# Side-chain choices in a minibinder against a Pirellulales protein

The target is a carboxypeptidase regulatory-like domain-containing protein from Pirellulales, possibly a single domain of it. The site is a stretch of beta strands and neighboring loops, with both polar and nonpolar side chains.

Target sequence: MAQMKLFALTLAVFTLSVSGCSQPTRLNEAPMSVNGKVSQGGQPLGDVQVSFQPLEQGHPVSLTVNADGTFQGELIPGNYAYFVAKSATPKSEAAIKKIDPKYLEANLTRSIDVQPGQELAIALD

Starting 88-residue minibinder: SIEEKIRQARTLIKHAKANRGMPEPEVDAAIQFAIALTVVLAGEDVKEELEAEGDESLAGKRRQLERLIKRLEKELAKLEAEAAALNQ

This is the structural model for those sequences.
Amino acid sequence: MAQMKLFALTLAVFTLSVSGCSQPTRLNEAPMSVNGKVSQGGQPLGDVQVSFQPLEQGHPVSLTVNADGTFQGELIPGNYAYFVAKSATPKSEAAIKKIDPKYLEANLTRSIDVQPGQELAIALD
Amino acid sequence: SIEEKIRQARTLIKHAKANRGMPEPEVDAAIQFAIALTVVLAGEDVKEELEAEGDESLAGKRRQLERLIKRLEKELAKLEAEAAALNQ
């Protein structure tokens, strides 16, 4: 007995390409590519979102953290406050429950310095 | 210092305004940071009140953000007046 195969993916990709990035860059300084990792108790923590708020210049950025605890994005160098939130990933409901509630709230003194060539290490200990 | 708080408040208010039309994750983040700043400027005792104003809809979140921006502008104006008085 053959099962029907579904080819229903074609148009969703097209719409993402059209709608995406009509906004011009609002900053005078160029963003740079950054890589980072989120951990808790020395173990990778993924399936969450990290929201970055510049404390000097730049724009707020939210980056999704992959299941292996890694994330990538573009940030202007500088000092950023951050907090962790639920991502769109279905697994994020369980991931958020592992995290100390204090990291799920914005805190202007919890910050990280973003510099060229440095991996961002976010430890939720 | 009061001058540093003023500079930070101006920066965060500018970013909150820029995020008013952004997708839900950016609006959520803007609300969180706006609350954190309001607590710094107005005191810890307002935190529970500000968090209780939450709404699950995106439109409701955008209205909450607008209220927070207006509150922050009032708090900033107070801080600027205090700074001006100290320099007299």
């Amino acid at each position: 007995m053959a099962q029907m195969k579904l080819f229903a993916l074609t148009l969703a990709v097209f719409t993402l390409s059209v709608s995406g990035c009509s906004q011009p860059t609002r900053l005078n300084e160029a963003p740079m590519s950054v890589n980072g990792k989120v951990s808790q108790g020395g173990q990778p923590l993924g399936d969450v979102q990290v929201s970055f708020q510049p404390l000097e210049q730049g724009h707020p950025v939210s980056l999704t953290v992959n299941a292996d605890g890694t994330f990538q994005g573009e940030l202007i160098p500088g000092n950023y406050a951050y907090f962790v939130a639920k991502s769109a990933t279905p697994k994020s409901e369980a991931a958020i429950k592992k995290i100390d509630p204090k990291y799920l709230e914005a805190n202007l003194t919890r910050s990280i310095d973003v510099q060229p060539g440095q991996e961002l290490a976010i430890a939720l200990d | 210092s009061i001058e540093e708080k003023i500079r930070q408040a101006r920066t965060l208010i500018k970013h909150a305004k820029a995020n008013r039309g952004m997708p839900e994750p950016e609006v959520d983040a803007a609300i969180q940071f706006a609350i954190a700043l309001t607590v710094v400027l107005a005191g810890e005792d307002v935190k529970e009140e500000l968090e209780a104003e939450g709404d699950e809809s995106l439109a409701g979140k955008r209205r909450q953000l607008e209220r927070l921006i207006k509150r922050l502008e009032k708090e900033l104006a107070k801080l600027e007046a205090e700074a001006a008085a100290l320099n007299q």

All structures and binding outcomes here are computational predictions, and none comes from an assay.

At the start, binder helix 1 presents Leu12 and His15 near target Gln53, while helix 2 lies across target Phe83, Ala106 and Leu108. Each mutant carries one substitution in the current lead, the best binder so far, and is compared with that lead.

## 1. Ala18 to Lys

Problem: What follows from changing Ala18 to Lys in binder helix 1?

Solution: The substitution is predicted to be neutral and is not kept. Alanine has no steady target contact, and lysine only grazes target His59. Binder Thr11 and Asn19 gain packing while His15 loses hydrogen bonds, changes that may cancel out.

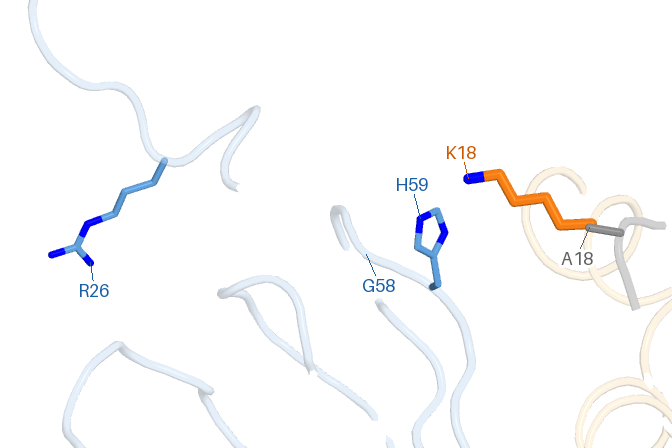
Ala18 to Lys, with the old side chain gray, the new one orange, and target Arg26, Gly58 and His59 blue. These views use one predicted model apiece and draw its polar contacts as dashes; the text counts only contacts that most of the models share.

## 2. Ala36 to Gly

Problem: How does Ala36 to Gly, in binder helix 2, fare?

Solution: The mutant underperforms in silico. Alanine rests on target Ala106, whereas the glycine mutant cannot be placed reliably. Removing the methyl group probably costs packing, and glycine's flexibility may loosen the helix.

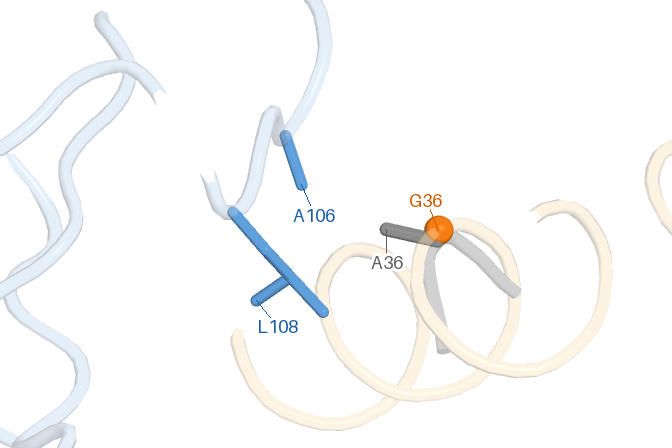
Ala36 to Gly, overlaid on the earlier design's pose, with target Ala106 and Leu108.

## 3. Gln8 to Gly

Problem: What is the effect of Gln8 to Gly in binder helix 1?

Solution: It is predicted to be deleterious. Glutamine only brushes target Leu55, yet the mutant has no dependable binding arrangement. So faint a contact explains little, and glycine's poor helix propensity may be the cause.

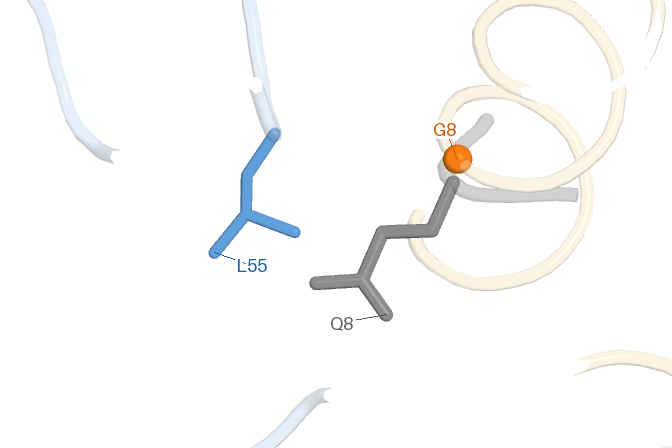
Gln8 to Gly, shown with target Leu55.

## 4. Phe33 to Leu

Problem: Phe33 to Leu puts an aliphatic side chain in place of a ring on binder helix 2. What happens?

Solution: The substitution is predicted to destabilize the complex. Phenylalanine nestles among target Gln53, Ala81, Tyr82, Phe83, Ala106 and Leu108. With leucine, the binder's placement becomes uncertain, suggesting that a smaller hydrophobic group cannot cover this broad patch.

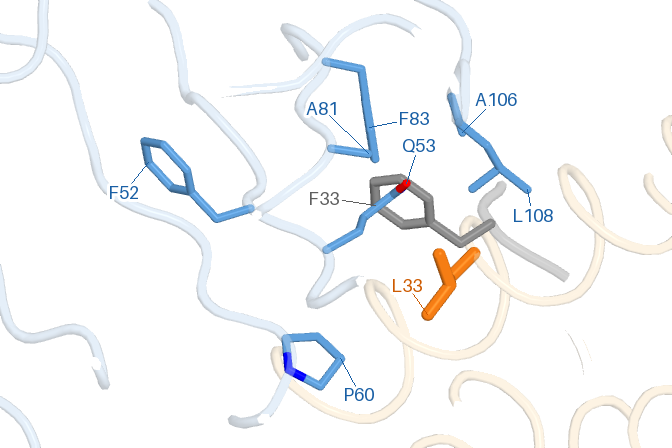
Phe33 to Leu amid target residues including Gln53, Ala81, Phe83 and Leu108.

## 5. Gln8 to Arg

Problem: How does the binder respond to Gln8 to Arg?

Solution: The mutant performs about like the current lead in silico and is not adopted. A glancing contact with target Leu55 gives way to one with Leu108. Arginine, unlike glycine, is comfortable in helices, which may explain the tolerance.

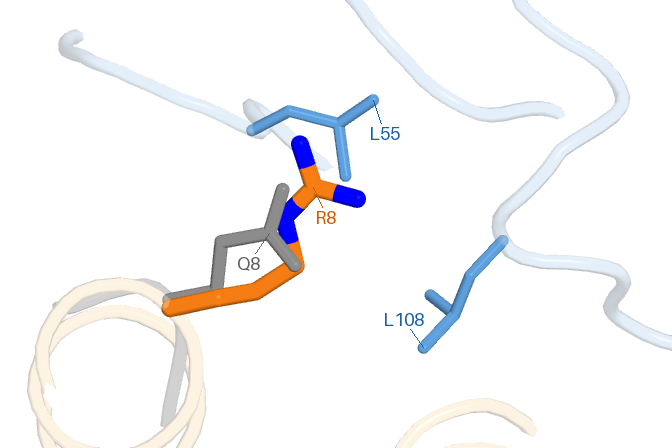
Gln8 to Arg, with target Leu55 and Leu108.

## 6. Phe33 to Trp

Problem: Phe33 to Trp enlarges the binder's aromatic side chain. What is the result?

Solution: This mutant outperforms the current lead in silico by a wide margin and replaces it. Tryptophan retains all of phenylalanine's packing partners and adds a hydrogen bond to target Ser51, although binder Ala29 loses its packing against target Phe83. The indole seems to suit a nonpolar patch bordered by a hydroxyl, since it offers both a broad face and an NH donor.

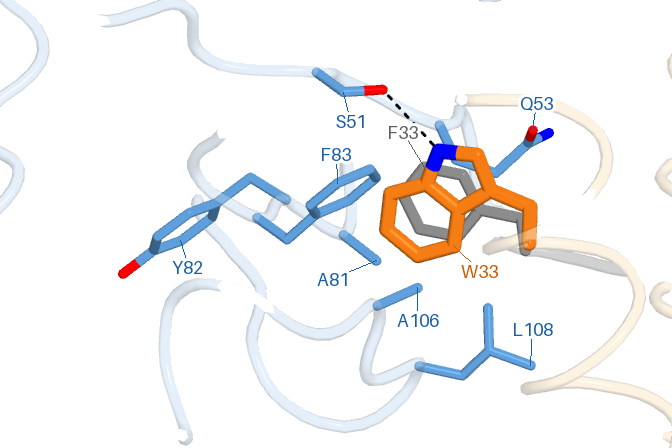
Phe33 to Trp, with target Ser51, Gln53, Ala81, Tyr82, Phe83, Ala106 and Leu108.

## 7. Ala29 to Gln

Problem: With Trp33 in place, what does Ala29 to Gln do one turn earlier in binder helix 2?

Solution: It is predicted to be strongly deleterious. Alanine lightly touches target Ser51 and Phe83, while glutamine packs against Ser51 and hydrogen bonds to both Ser51 and Ser62. These added contacts do not explain the loss. Perhaps confining and desolvating a long polar side chain costs more than the bonds return.

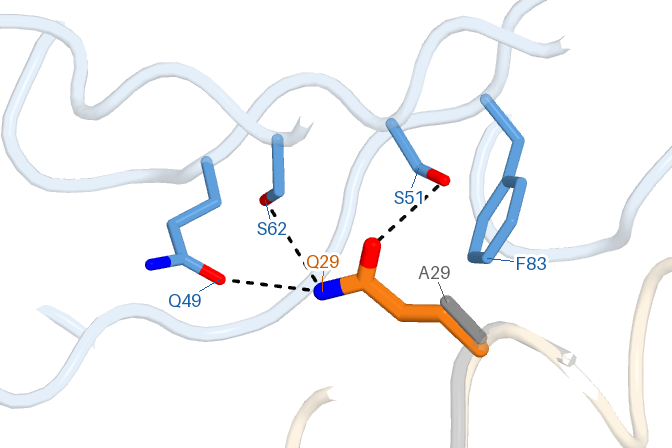
Ala29 to Gln, with target Gln49, Ser51, Ser62 and Phe83.

## 8. Ala36 to Leu

Problem: What comes of changing binder Ala36 to Leu?

Solution: The substitution is predicted to stabilize the complex and is carried forward. Alanine contacts target Ala106 and Leu108, whereas leucine lies against Phe83 and Ala106, and the binder shifts. Binder Glu4 now meets target Thr109, and binder Gln8 packs against target Leu108 and hydrogen bonds to its backbone. Binder Leu12 loses its contact with that leucine, and binder His15 loses its bonds to target Gln53 and Gly58. The gain may reflect both fuller nonpolar packing and the new seating.

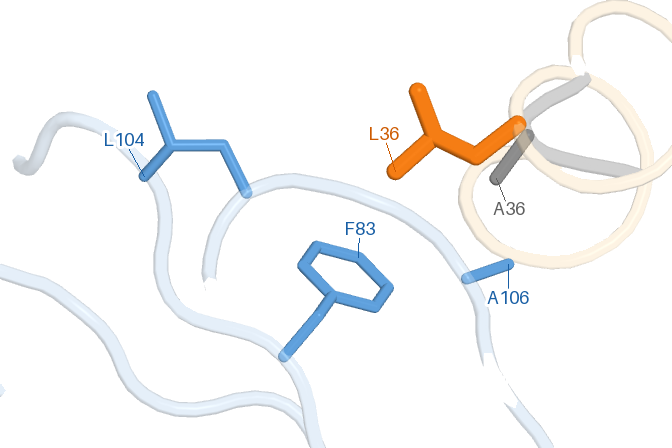
Ala36 to Leu, with the old binder overlaid on the new pose beside target Phe83, Leu104 and Ala106.

## 9. Gln32 to Glu

Problem: Gln32 to Glu adds a negative charge to binder helix 2. How does the mutant compare?

Solution: It greatly underperforms in silico. Glutamine skims target Ser51, Ser62 and Phe83. Glutamate hydrogen bonds to both serines, while binder Leu12 loses its packing against target Gln53. Neutral hydroxyls may be poor compensation for stripping water from a carboxylate.

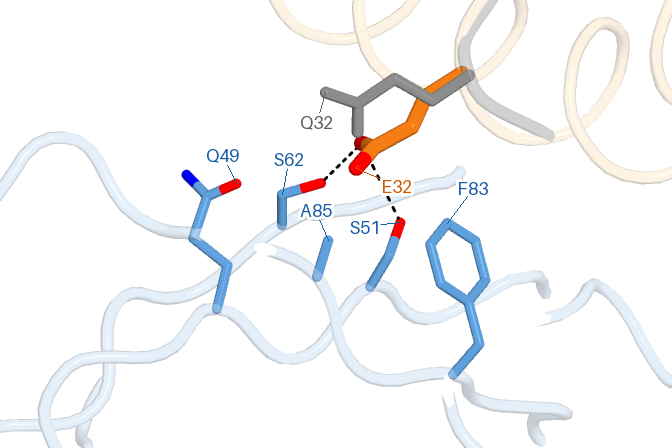
Gln32 to Glu, with target Gln49, Ser51, Ser62, Phe83 and Ala85.

## 10. His15 to Asn

Problem: What does His15 to Asn do in binder helix 1?

Solution: It is predicted to destabilize the complex severely. Both residues contact target Pro54 and hydrogen bond to its backbone, but asparagine trades packing against target Glu56 for Pro60. The binder shifts, gaining contacts through Gln32 and Leu36 but losing those of Glu4 and Gln8. The histidine ring may help seat helix 1 in a way the hydrogen bond alone cannot.

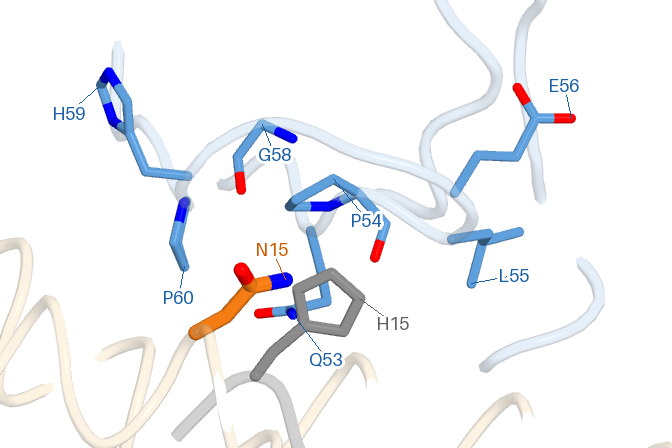
His15 to Asn among target residues including Pro54, Glu56 and Pro60.

## 11. Gln32 to Asn

Problem: Gln32 to Asn shortens a binder amide side chain by one methylene. What follows?

Solution: The change is predicted to be highly deleterious. Glutamine's contacts with target Ser51, Ser62 and Phe83 are light, yet no trustworthy complex emerges with asparagine. Shorter reach or lower helix propensity could be responsible.

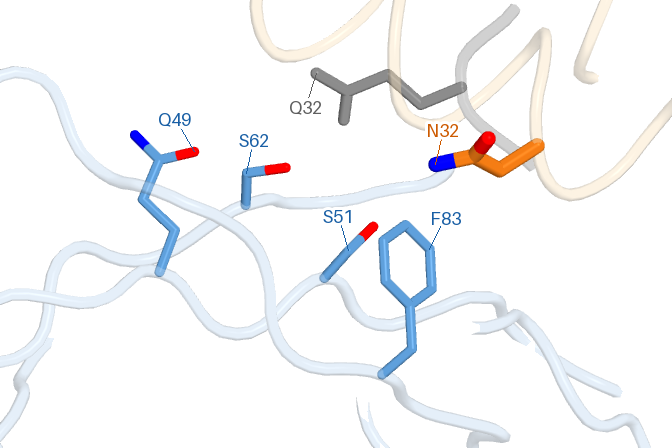
Gln32 to Asn, with target Gln49, Ser51, Ser62 and Phe83.

## 12. Ala29 to Tyr

Problem: How does the binder fare with Ala29 to Tyr?

Solution: In silico, the mutant underperforms by a large margin. Alanine sits against target Pro60 in the current lead, and the tyrosine mutant finds no well-defined position. The ring is plausibly too bulky for this space.

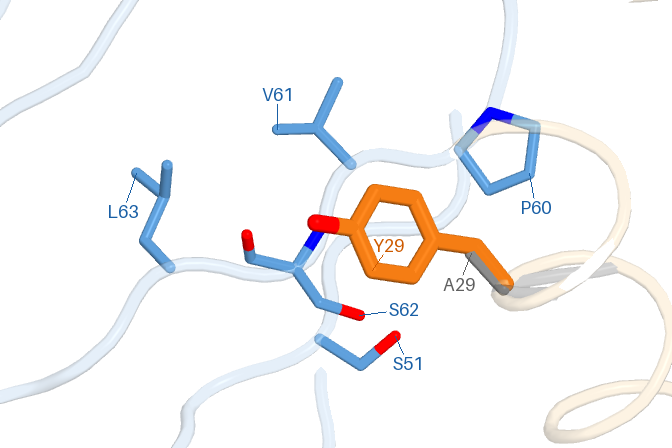
Ala29 to Tyr, overlaid on the earlier design's pose, with target Ser51, Pro60, Val61, Ser62 and Leu63.

## 13. Ala30 to Arg

Problem: What is the outcome of Ala30 to Arg in binder helix 2?

Solution: The substitution is predicted to greatly destabilize the complex. Alanine scarcely reaches target Pro60. Arginine packs there and hydrogen bonds to target Ser51, Gln53 and the Phe52 backbone. The binder moves and gains other contacts, but its Glu4 and Gln8 release target Thr109 and Leu108. The same losses accompany His15 to Asn, hinting that this end of helix 1 matters.

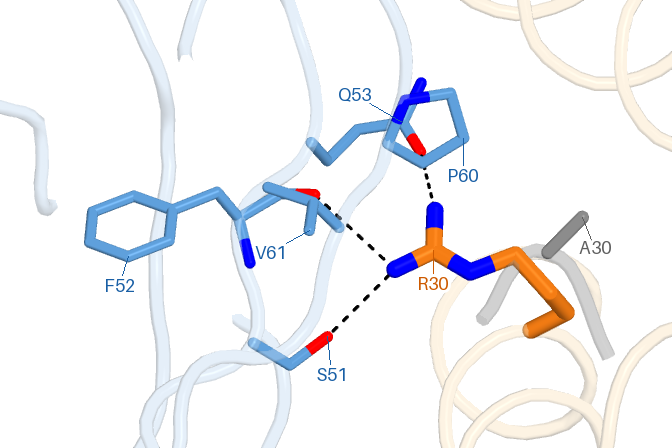
Ala30 to Arg, with target Ser51, Phe52, Gln53, Pro60 and Val61.

## 14. Gln8 to Leu

Problem: Gln8 to Leu makes this binder position nonpolar. With what effect?

Solution: It is predicted to be strongly deleterious. Glutamine now lies against target Leu108 and hydrogen bonds to its backbone, which leucine's side chain cannot do. The mutant's binding mode is unresolved, so the missing bond is a plausible cause but an unconfirmed one.

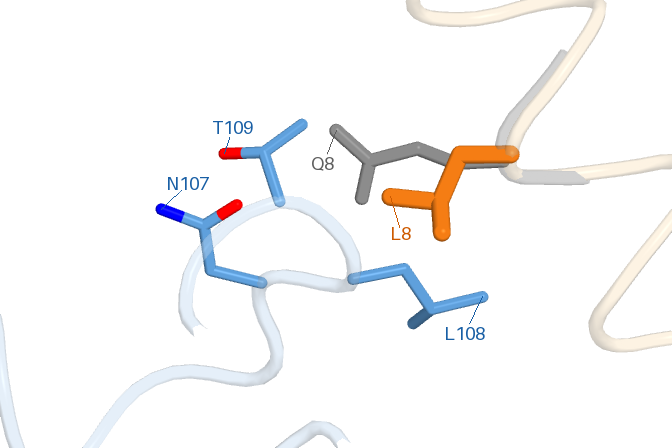
Gln8 to Leu, overlaid on the earlier design's pose, with target Asn107, Leu108 and Thr109.

## 15. Ala29 to Thr

Problem: What happens on changing binder Ala29 to Thr?

Solution: The substitution is predicted to be beneficial, and the mutant becomes the current lead. Threonine keeps the contact with target Pro60, adds Val61 and hydrogen bonds to Ser62. Binder Gln32 also gains hydrogen bonds to target Gln49, Ser51 and Ser62. A compact polar residue apparently fits where the larger glutamine and tyrosine do not, though glutamine is tested only in the earlier pose.

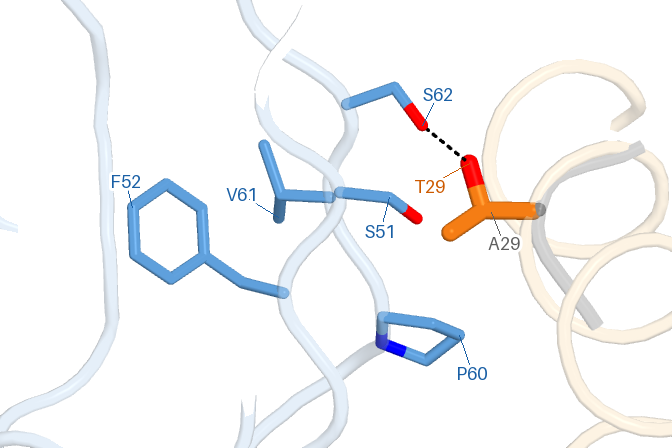
Ala29 to Thr, with target Ser51, Phe52, Pro60, Val61 and Ser62.

## 16. His15 to Pro

Problem: How does a binder carrying His15 to Pro compare?

Solution: It underperforms heavily in silico. Histidine hydrogen bonds to the backbone of target Pro54 and lies along Pro54, Leu55 and Glu56. Proline makes only faint contact with target Gln53 and Pro54, and it may also distort the helix. Renewed packing of binder Leu12 against target Leu108 apparently cannot compensate.

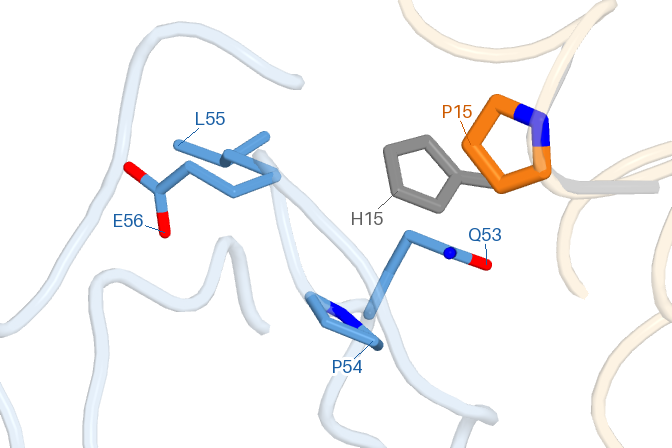
His15 to Pro, with target Gln53, Pro54, Leu55 and Glu56.

## 17. Asn19 to Leu

Problem: What results from Asn19 to Leu in binder helix 1?

Solution: The change is predicted to destabilize the complex sharply. Asparagine rests against target Pro60, and the leucine mutant cannot be positioned with confidence. Leucine might seem a natural partner for proline, so the contacts leave this result unexplained.

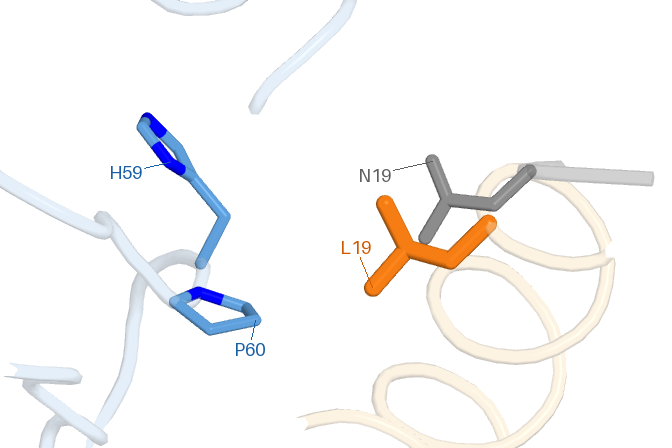
Asn19 to Leu, with target His59 and Pro60.

## The resulting design

The best design is mutant 15, which combines Phe33 to Trp, Ala36 to Leu and Ala29 to Thr. It far outperforms the starting binder in silico, and its interface is predicted with confidence.

Final sequence: SIEEKIRQARTLIKHAKANRGMPEPEVDTAIQWAILLTVVLAGEDVKEELEAEGDESLAGKRRQLERLIKRLEKELAKLEAEAAALNQ

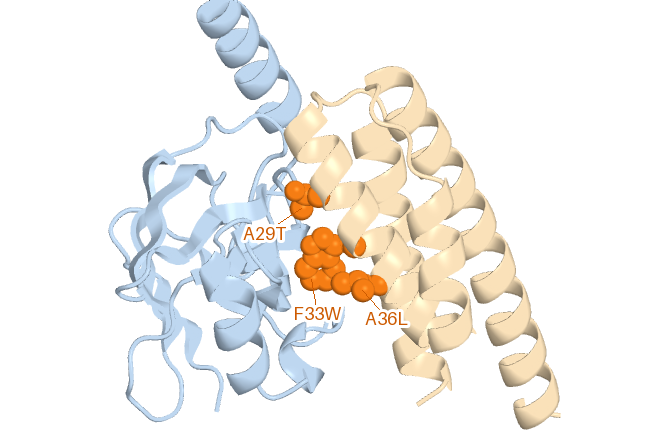
The whole final complex, with the target pale blue, the binder pale orange, and side chains that differ from the start as orange spheres.

## What this target wants from a binder

On binder helix 2, the predictions favor a large aromatic with a hydrogen bond donor at position 33, where tryptophan covers the patch around target Phe83 and Leu108 and bonds to Ser51. They favor leucine at binder position 36, against target Phe83 and Ala106. Beside this nonpolar core, they prefer neutral polar residues of particular lengths: a compact Thr29 and a longer Gln32, which together engage target Gln49, Ser51 and Ser62.

On binder helix 1, the predictions favor keeping His15 against target Pro54, Asn19 against target Pro60, and a helix-compatible polar residue such as Gln8 to bond with the backbone of target Leu108.

They disfavor glycine or proline at the helical positions tested, a smaller side chain at binder position 33, bulky ones at 29 or 30, a negative charge or shorter amide at 32, and leucine at 8 or 19. Extra hydrogen bonds alone do not improve predicted binding. They appear to help when the side chain also fits its space and leaves both helices seated on the target.